The target is a PqqD family protein from Candidatus Thiomargarita nelsonii: MKTNKPSRKSDILLQEIGNEVFLYDPSKGNLHVLNPTAILVWNQCDGEHTLTEIEENLRENFQVADEIELHSDVIEIVQNFTELGVLSNNEVING

The starting binder is an antibody Fv, with its heavy chain (HC) and light chain (LC) each numbered sequentially: VH: EVQLVESGGGLVQPGGSLRLSCAASGFTFFVYAMSWVRQAPGKGLEWVSVIFVNGNTNYADSVKGRFTISRHNSKNTLYLQMNSLRAEDTAVYYCARGRRRNSVWGQGTTVTVSS VL: DIVMTQSPSFLSASVGDRVTITCRASQGNSKRFAWYQQKPGKAPKLLIYAADKLRSGVPSRFSGSGSGTEFTLTISSLQPEDFATYYCQQESSGSPVTFGQGTKLEIK

A model of the two together, with the target as the first chain:
């Protein structure tokens, strides 16, 4: 699966404007508001972390109990990034 | 550059108080848990306290009731208020990012509790 | 509290040796376990997280393993820059984060 270790496109910017944090896609001119959970997931989308590793990072920082399921939440966030076109699909091939 | 810089250490008498600060830069501070870890002279690392993104806190038993961790997210600053200080609190105090997996550490600030 | 006990407390070894440091937790099954390297006068540096995951930029001669109450850090071929004190760290659900007492590694 190409999305096992999601990776940000290099031209997508994370910008803080006032009290809010946005992804800016200069190719489309779009801004997308991120909540704190999505910001932490975005920071982990570097091509080096599996979805399971991203879940564990959320538990570490947000004090989420082990019995609370996060897998579907992380999948949904990463799928939203994919739908926005801000993740790379071809990073492995560009060697 | 991701960076943590502690300040506020010094010499204080037993029973006194001291407030440590940790300035964060180069990352989105408010989405990370933050910790204090201390190291007494010639001794190992001792976890002191954590503050989570949701504002919940936890403390080592040795400091519970005497120390208070807090943060000011818009200033990218972590704090440790230390009250009723004892000789055994003498240590280098490190600010560290995360509850565990402390991938970012400051260089530490020294607290000496002595008469 | 969970006591983390490292073995050995002190280790003298030669460049090129395979070095093994063990950490035992007094109770619990922690899935959240890390190893740190600390050189004199410096802050600790994270080497291994999640028991066996190597932090980016850490040399591949370092590896971690273990589960339950026993965890191991291995240096497959000791280098001169590896002289340091090594600490294990773990957190059990509902307990404070704890560090081992440290293992000082010196060159022979």
């Amino acid at each position: 699966m190409k999305t096992n270790k999601p990776s940000r496109k290099s031209d997508i910017l994370l910008q803080e404007i006032g009290n809010e944090v946005f992804l800016y896609d200069p190719s489309k001119g779009n801004l997308h508001v991120l909540n704190p959970t999505a910001i932490l997931v975005w920071n982990q989308c570097d091509g080096e972390h599996t979805l399971t590793e991203i879940e564990e990072n959320l538990r570490e920082n947000f004090q989420v109990a082990d019995e609370i399921e996060l897998h579907s939440d992380v999948i949904e966030i990463v799928q939203n990034f994919t739908e926005l076109g801000v993740l790379s699909n071809n990073e492995v091939i560009n060697g | 550059e991701v960076q943590l810089v502690e300040s506020g250490g010094g010499l204080v008498q037993p029973g006194g108080s001291l407030r440590l600060s940790c300035a964060a830069s180069g990352f989105t501070f408010f989405v990370y848990a933050m910790s204090w870890v201390r190291q007494a002279p010639g001794k190992g690392l001792e976890w002191v306290s954590v503050i989570f993104v949701n504002g919940n806190t936890n403390y080592a038993d040795s400091v519970k009731g005497r120390f208070t961790i807090s943060r000011h997210n818009s200033k990218n600053t972590l704090y440790l208020q230390m009250n009723s200080l004892r000789a055994e609190d003498t240590a280098v105090y490190y600010c560290a990012r995360g509850r565990r997996r402390n991938s970012v550490w400051g260089q530490g600030t020294t607290v000496t509790v002595s008469s | 509290d969970i006591v983390m006990t490292q073995s050995p407390s002190f280790l003298s070894a030669s460049v090129g040796d395979r070095v093994t440091i063990t950490c035992r937790a007094s109770q619990g099954n922690s899935k959240r376990f890390a190893w740190y390297q600390q050189k004199p006068g410096k802050a600790p540096k994270l080497l291994i997280y999640a028991a066996d995951k190597l932090r980016s930029g850490v040399p591949s001669r370092f590896s971690g393993s273990g589960s339950g109450t026993e965890f191991t850090l291995t240096i497959s071929s000791l280098q001169p820059e590896d002289f340091a004190t090594y600490y294990c760290q773990q957190e059990s659900s509902g307990s404070p984060v704890t560090f081992g007492q440290g293992t000082k590694l010196e060159i022979k």

All structures and effects on binding described here come from modeling and have not been tested experimentally.

Following HC V31W and A33Q, how does predicted binding compare with that of the template, the best design so far? It is far worse. In the starting CDR-H1 loop, V31 rests against target P36 and I39, while A33 touches target N61 and hydrogen-bonds to it through the backbone. Both replacements are larger and may crowd these sites, but the mutant cannot be placed reliably enough to tell.

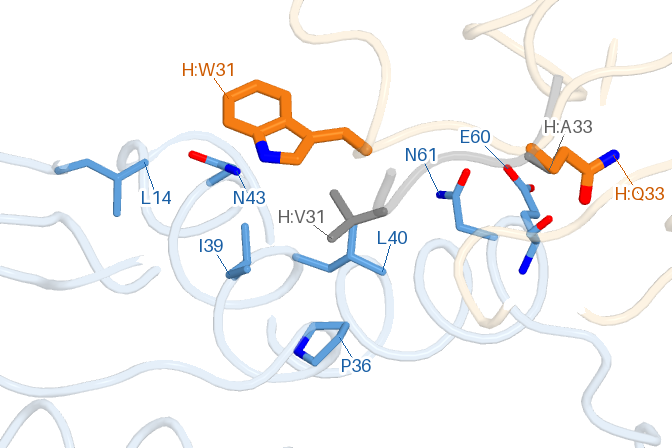
HC V31W and A33Q near target P36, I39 and N61, with old side chains gray, new ones orange and target residues blue. In every panel, a dashed line is a polar contact in that particular model; some don't hold up in repeat predictions, and the text doesn't count them.

True or false: the HC T28F, V31W, V53M mutant and the template are predicted to bind about equally? False; the mutant fares far worse. T28 normally meets target I39, and V53, in CDR-H2, contacts target N61 and F62 while pairing backbones with N61. Again no dependable structure emerges. V31W is common to both mutants, making it a suspect, though it is never tested alone.

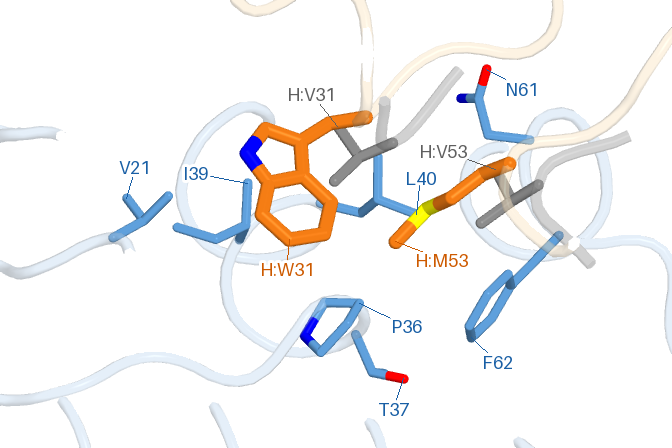
HC V31W and V53M near target P36, I39, N61 and F62.

Does HC F52D weaken predicted binding? Yes, greatly. The F52 ring in CDR-H2 lies against target Q63. Aspartate removes that broad surface and brings negative charge toward a segment that includes target E60. Either could matter, but the mutant's placement is too uncertain to say.

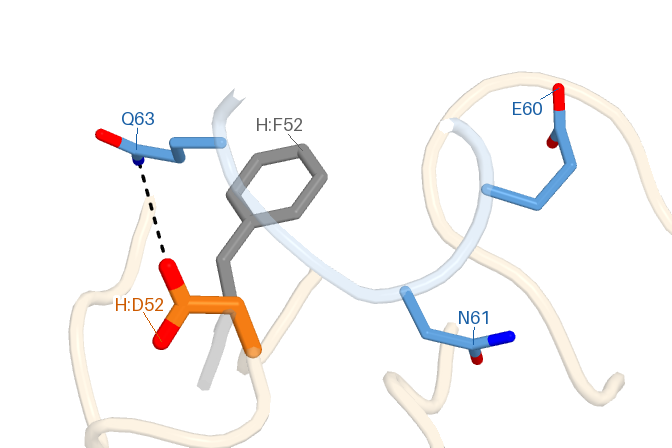
HC F52D beside target E60, N61 and Q63.

Would the mutant with HC A33S, HC R101T and LC Y49N be expected to bind less well than the template? Yes, less well. S33 keeps the alanine's contacts and adds a hydrogen bond to target N61. However, position 101 in CDR-H3 loses its hold on target E60, and framework position 49 loses a faint contact with target H49. The new bond apparently does not compensate, though the individual effects cannot be separated.

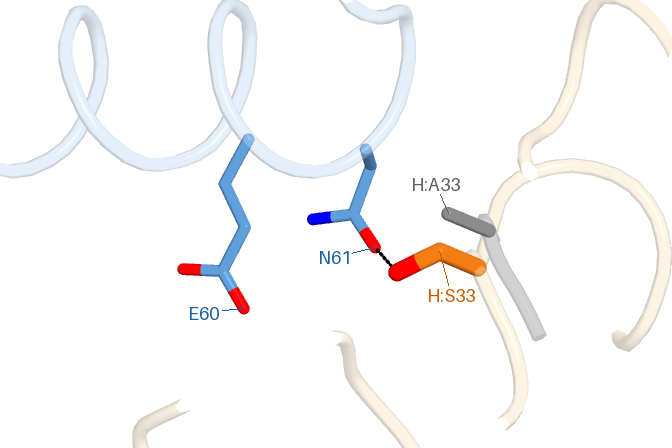
HC A33S beside target E60 and N61.

Suppose HC G98M were introduced. What would happen to binding? Little change is predicted. This CDR-H3 glycine only grazes target E60 and N61, and methionine finds no lasting partner. New hydrogen bonds from HC N54 and R101 to the target backbone may offset lost salt bridges to target E53 and E56. The template stays.

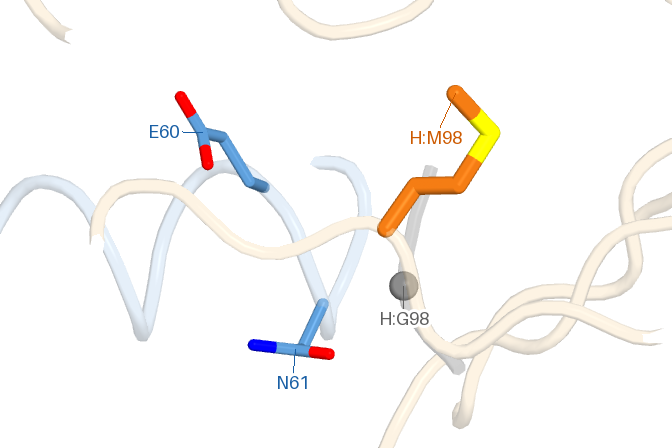
HC G98M near target E60 and N61.

After HC T28I, HC F52M and LC R32K, how does modeled binding compare with the template's? It is far worse. The original residues meet target I39, target Q63 and the acidic target pair E56 and D66, respectively. The mutant's own contacts cannot be read with confidence. Given F52D, losing the aromatic ring is a plausible cause.

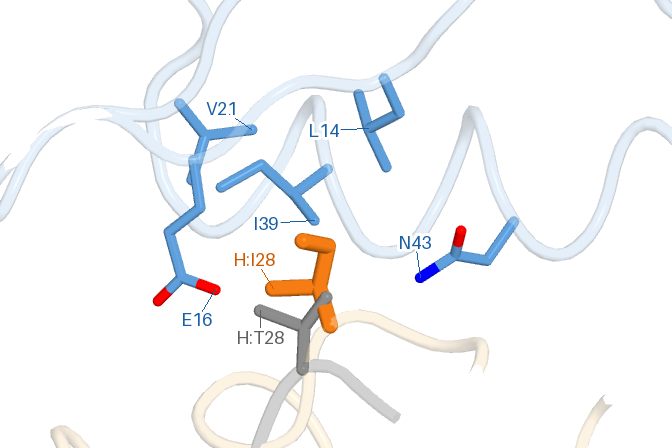
HC T28I near target L14, E16 and I39.

Claim: the HC R101N mutant and the template have about equal predicted binding. True or false? True. Arginine leans on target E60, whereas the shorter asparagine scarcely reaches it, and neighboring HC R100 loses its salt bridge to E60. Arginine at 101 thus seems dispensable despite the acidic surroundings, but replacing it earns nothing.

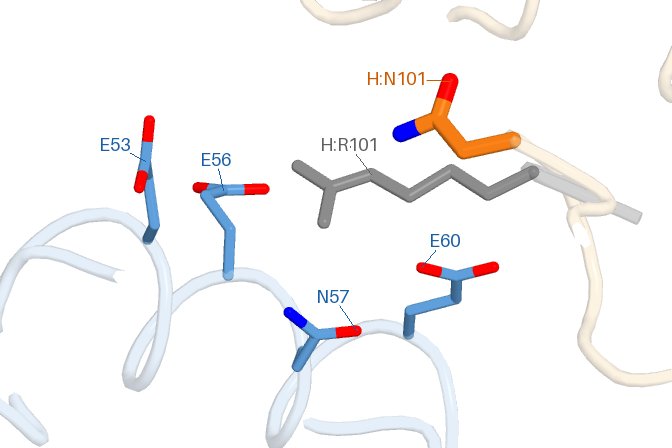
HC R101N near target E53, E56, N57 and E60.

Is HC N54Q predicted to weaken binding? No, it strengthens it. The CDR-H2 asparagine just brushes target F62 and Q63. Glutamine, one methylene longer, settles against both and hydrogen-bonds to the Q63 backbone. HC F52 and N56 also gain packing on this segment. The extra reach appears to outweigh lost contacts with target I39 and E53, and this mutant becomes the template.

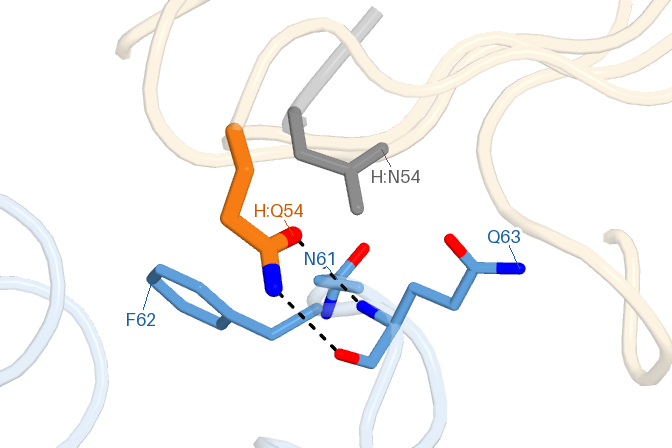
HC N54Q beside target N61, F62 and Q63.

Would the HC T28D, F30N, Q54T mutant bind less well than this template? Yes, the prediction is far weaker binding. D28 gains a hydrogen bond to target N43, but N30 gives up the phenylalanine's nonpolar contacts with target V21, P36 and I39. T54 still touches target F62 but no longer engages Q63. Shortened side chains in both loops probably cost more than the new bond returns.

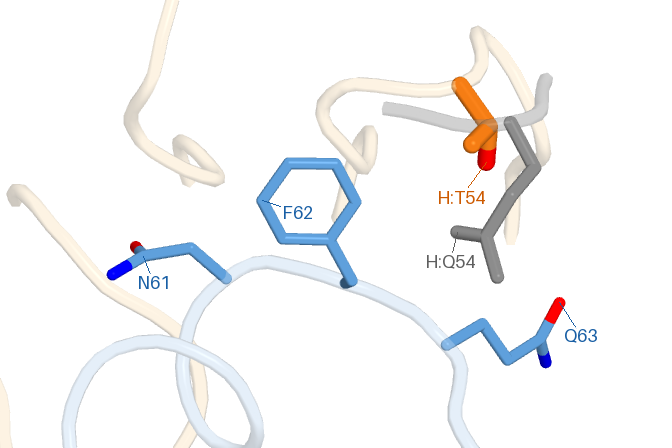
HC Q54T beside target N61, F62 and Q63.

If HC F52T and LC R32K were introduced, what would happen to binding? It would probably weaken sharply. K32, in CDR-L1, replaces an arginine lying near the like-charged target R59 and forms a salt bridge with target D66, which looks helpful. Yet T52 loses the ring's packing against target F62 and Q63, and HC N56 loses its hydrogen bond to Q63. Suspicion again falls on position 52.

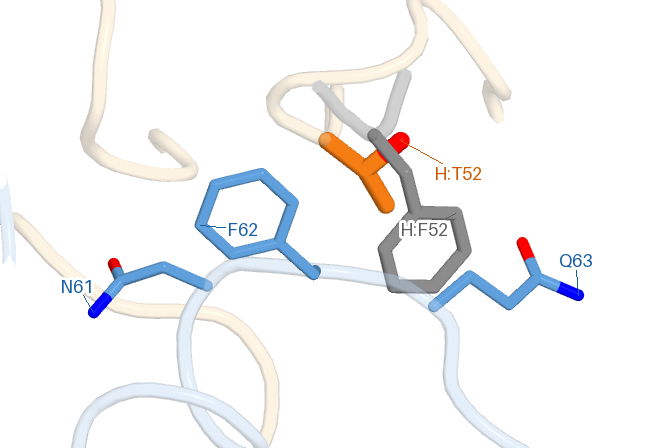
HC F52T beside target N61, F62 and Q63.

With HC F30I, HC V31N and LC R32S, how does the binder compare with the template? It is predicted to bind worse. I30 retains only a glancing contact with target I39. N31 keeps target L40 but loses the valine's contacts with P36 and I39. S32 is out of steady contact, although LC K31 now meets target D66. Poorer coverage of the nonpolar helix face is a likely explanation.

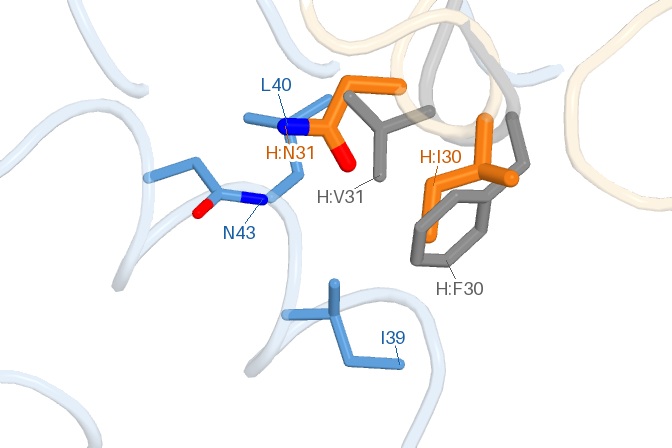
HC V31N and F30I near target I39, L40 and N43, with the old binder overlaid on the new pose.

True or false: the HC G98H, R101Y mutant is expected to bind about as well as the template? False; it does far worse. H98 remains marginal to target E60 and N61, while Y101 trades the arginine's packing and backbone hydrogen bond with target E60 for contact with target H49. LC E91 ends up near the like-charged E60, and HC Q54 loses target Q63. Since each position has tolerated another substitution, these particular rings may be shifting the whole binder unfavorably.

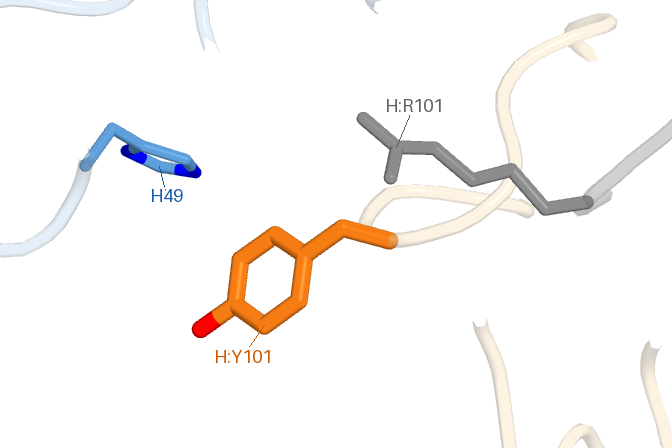
HC R101Y beside target H49, with the old binder overlaid on the new pose.

Does HC F30R weaken binding in the model? No, binding looks unaffected. Arginine gives up target P36 and I39 but keeps V21, while its charged tip forms a salt bridge with target E16 and a hydrogen bond to the backbone of target N19. Polar contacts seem to replace nonpolar ones at about equal value, and the template is unchanged.

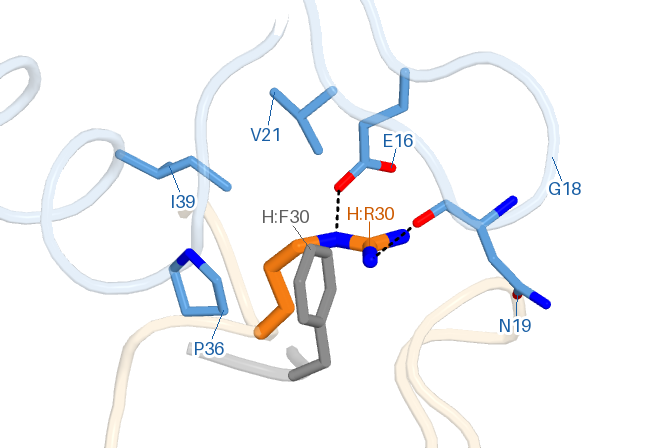
HC F30R among target E16, N19, V21, P36 and I39.

Would the HC F30R, V31I, F52W mutant bind less well than the template? No, it is predicted to bind better. R30 again pairs with target E16. I31 covers target I39, L40 and N43, gaining N43 in place of P36. The larger W52 ring adds target N61 to F62 and Q63, and HC N58 gains a hydrogen bond to Q63. Because F30R alone is neutral, the gain probably involves I31, W52 or the combination. All three enter the template.

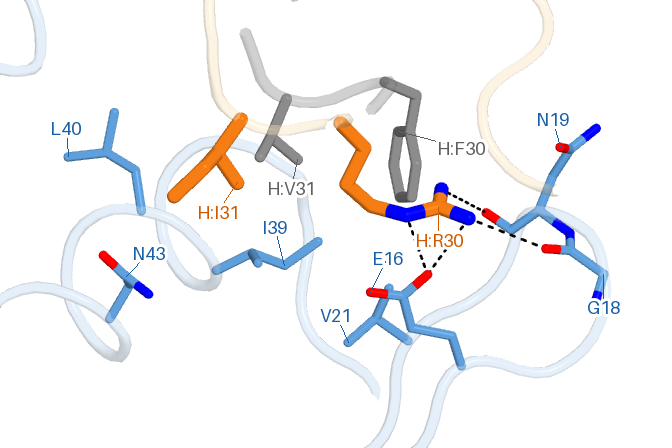
HC V31I and F30R near target E16, V21, I39, L40 and N43.

Suppose HC A33R and V53Q were introduced. What would become of binding? It would likely be much weaker. Both positions keep their backbone hydrogen bonds to target N61, but neither packs against it any longer. HC R99 also loses its hydrogen bonds with target E60, and HC N58 its bond with target Q63. Long polar side chains seem to fit poorly where compact alanine and valine sit.

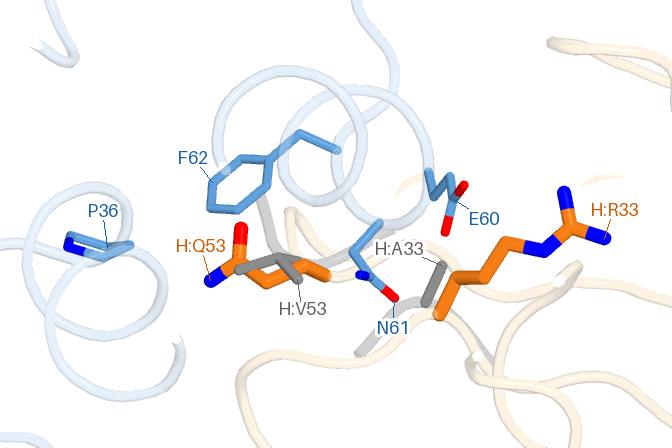
HC V53Q and A33R near target E60, N61 and F62.

Following HC I31L, how does predicted binding compare with the template's? It is worse. Leucine meets the same target residues, I39, L40 and N43, so its own contacts do not explain the drop. Neighboring HC R30 does lose target V21, hinting that branching close to the backbone, as in isoleucine and valine, helps position the loop.

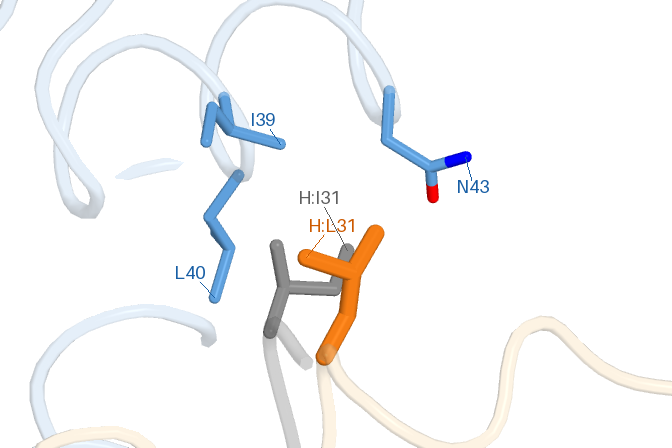
HC I31L against target I39, L40 and N43.

Claim: the HC W52K mutant and the template bind about equally in the model. True or false? False; the mutant binds far worse. Lysine touches and hydrogen-bonds to target Q63 but abandons N61 and F62, and HC N56 and N58 lose their bonds to Q63. New CDR-H3 contacts with target R59 and E60 do not rescue it. Like the aspartate, methionine and threonine mutants, it suggests that this position needs an aromatic ring.

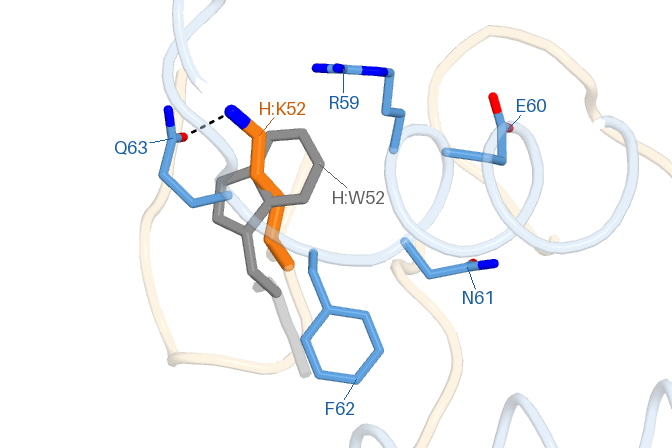
HC W52K near target E60, N61, F62 and Q63.

Do HC T28I and LC R32H weaken predicted binding? No, they strengthen it. Threonine only skims target N43, whereas isoleucine finds a nonpolar partner in target L14. H32 makes no stable target contact, but removing the arginine takes a positive charge away from target R59, and LC K31 takes over the salt bridge to target D66. Either mutation could be responsible, and both are kept.

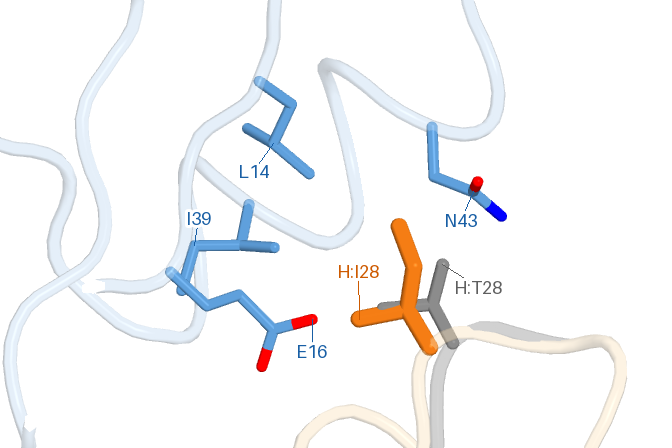
HC T28I near target L14, I39 and N43.

This last mutant is the best overall and is predicted to bind far better than the starting antibody, with a confidently modeled interface. It carries HC T28I, F30R, V31I, F52W and N54Q, plus LC R32H: VH: EVQLVESGGGLVQPGGSLRLSCAASGFIFRIYAMSWVRQAPGKGLEWVSVIWVQGNTNYADSVKGRFTISRHNSKNTLYLQMNSLRAEDTAVYYCARGRRRNSVWGQGTTVTVSS VL: DIVMTQSPSFLSASVGDRVTITCRASQGNSKHFAWYQQKPGKAPKLLIYAADKLRSGVPSRFSGSGSGTEFTLTISSLQPEDFATYYCQQESSGSPVTFGQGTKLEIK

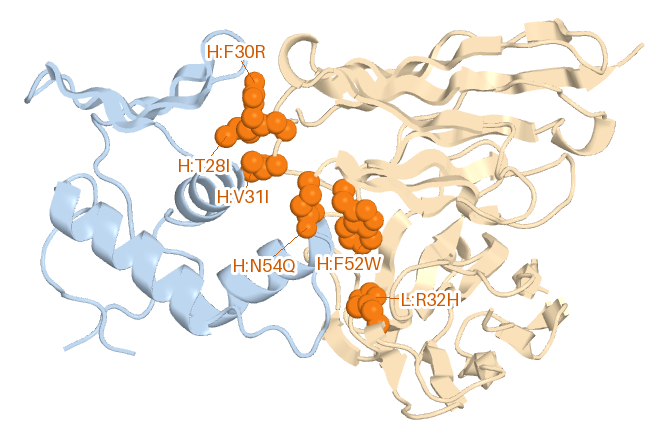
The final complex, with the target pale blue, the binder pale orange and side chains that differ from the start as orange spheres.

The predictions favor a binder that closely covers target E60 through Q63. This calls for a large aromatic at HC 52, a polar side chain with glutamine's reach at HC 54, and compact residues at HC 33 and 53, whose backbones bond to target N61. HC N56 and N58 add hydrogen bonds to target Q63, while HC R99, R100 and N102 gather around target E60.

On the neighboring surface, the favored designs put isoleucine at HC 31 against target I39, L40 and N43, and another at HC 28 against target L14, though neither gain is isolated. HC 30 accepts phenylalanine for nonpolar packing or arginine to reach target E16. In the best design, LC K31 pairs with target D66 without an arginine at LC 32 near target R59.

The clearest things to avoid, by these predictions, are a nonaromatic residue at HC 52 and leucine at HC 31. Combinations that put tryptophan at HC 31, shorten HC 30, lengthen HC 33 or 53, or place rings at HC 98 and 101 also fare poorly. An added hydrogen bond or salt bridge rarely appears to repay the loss of close packing.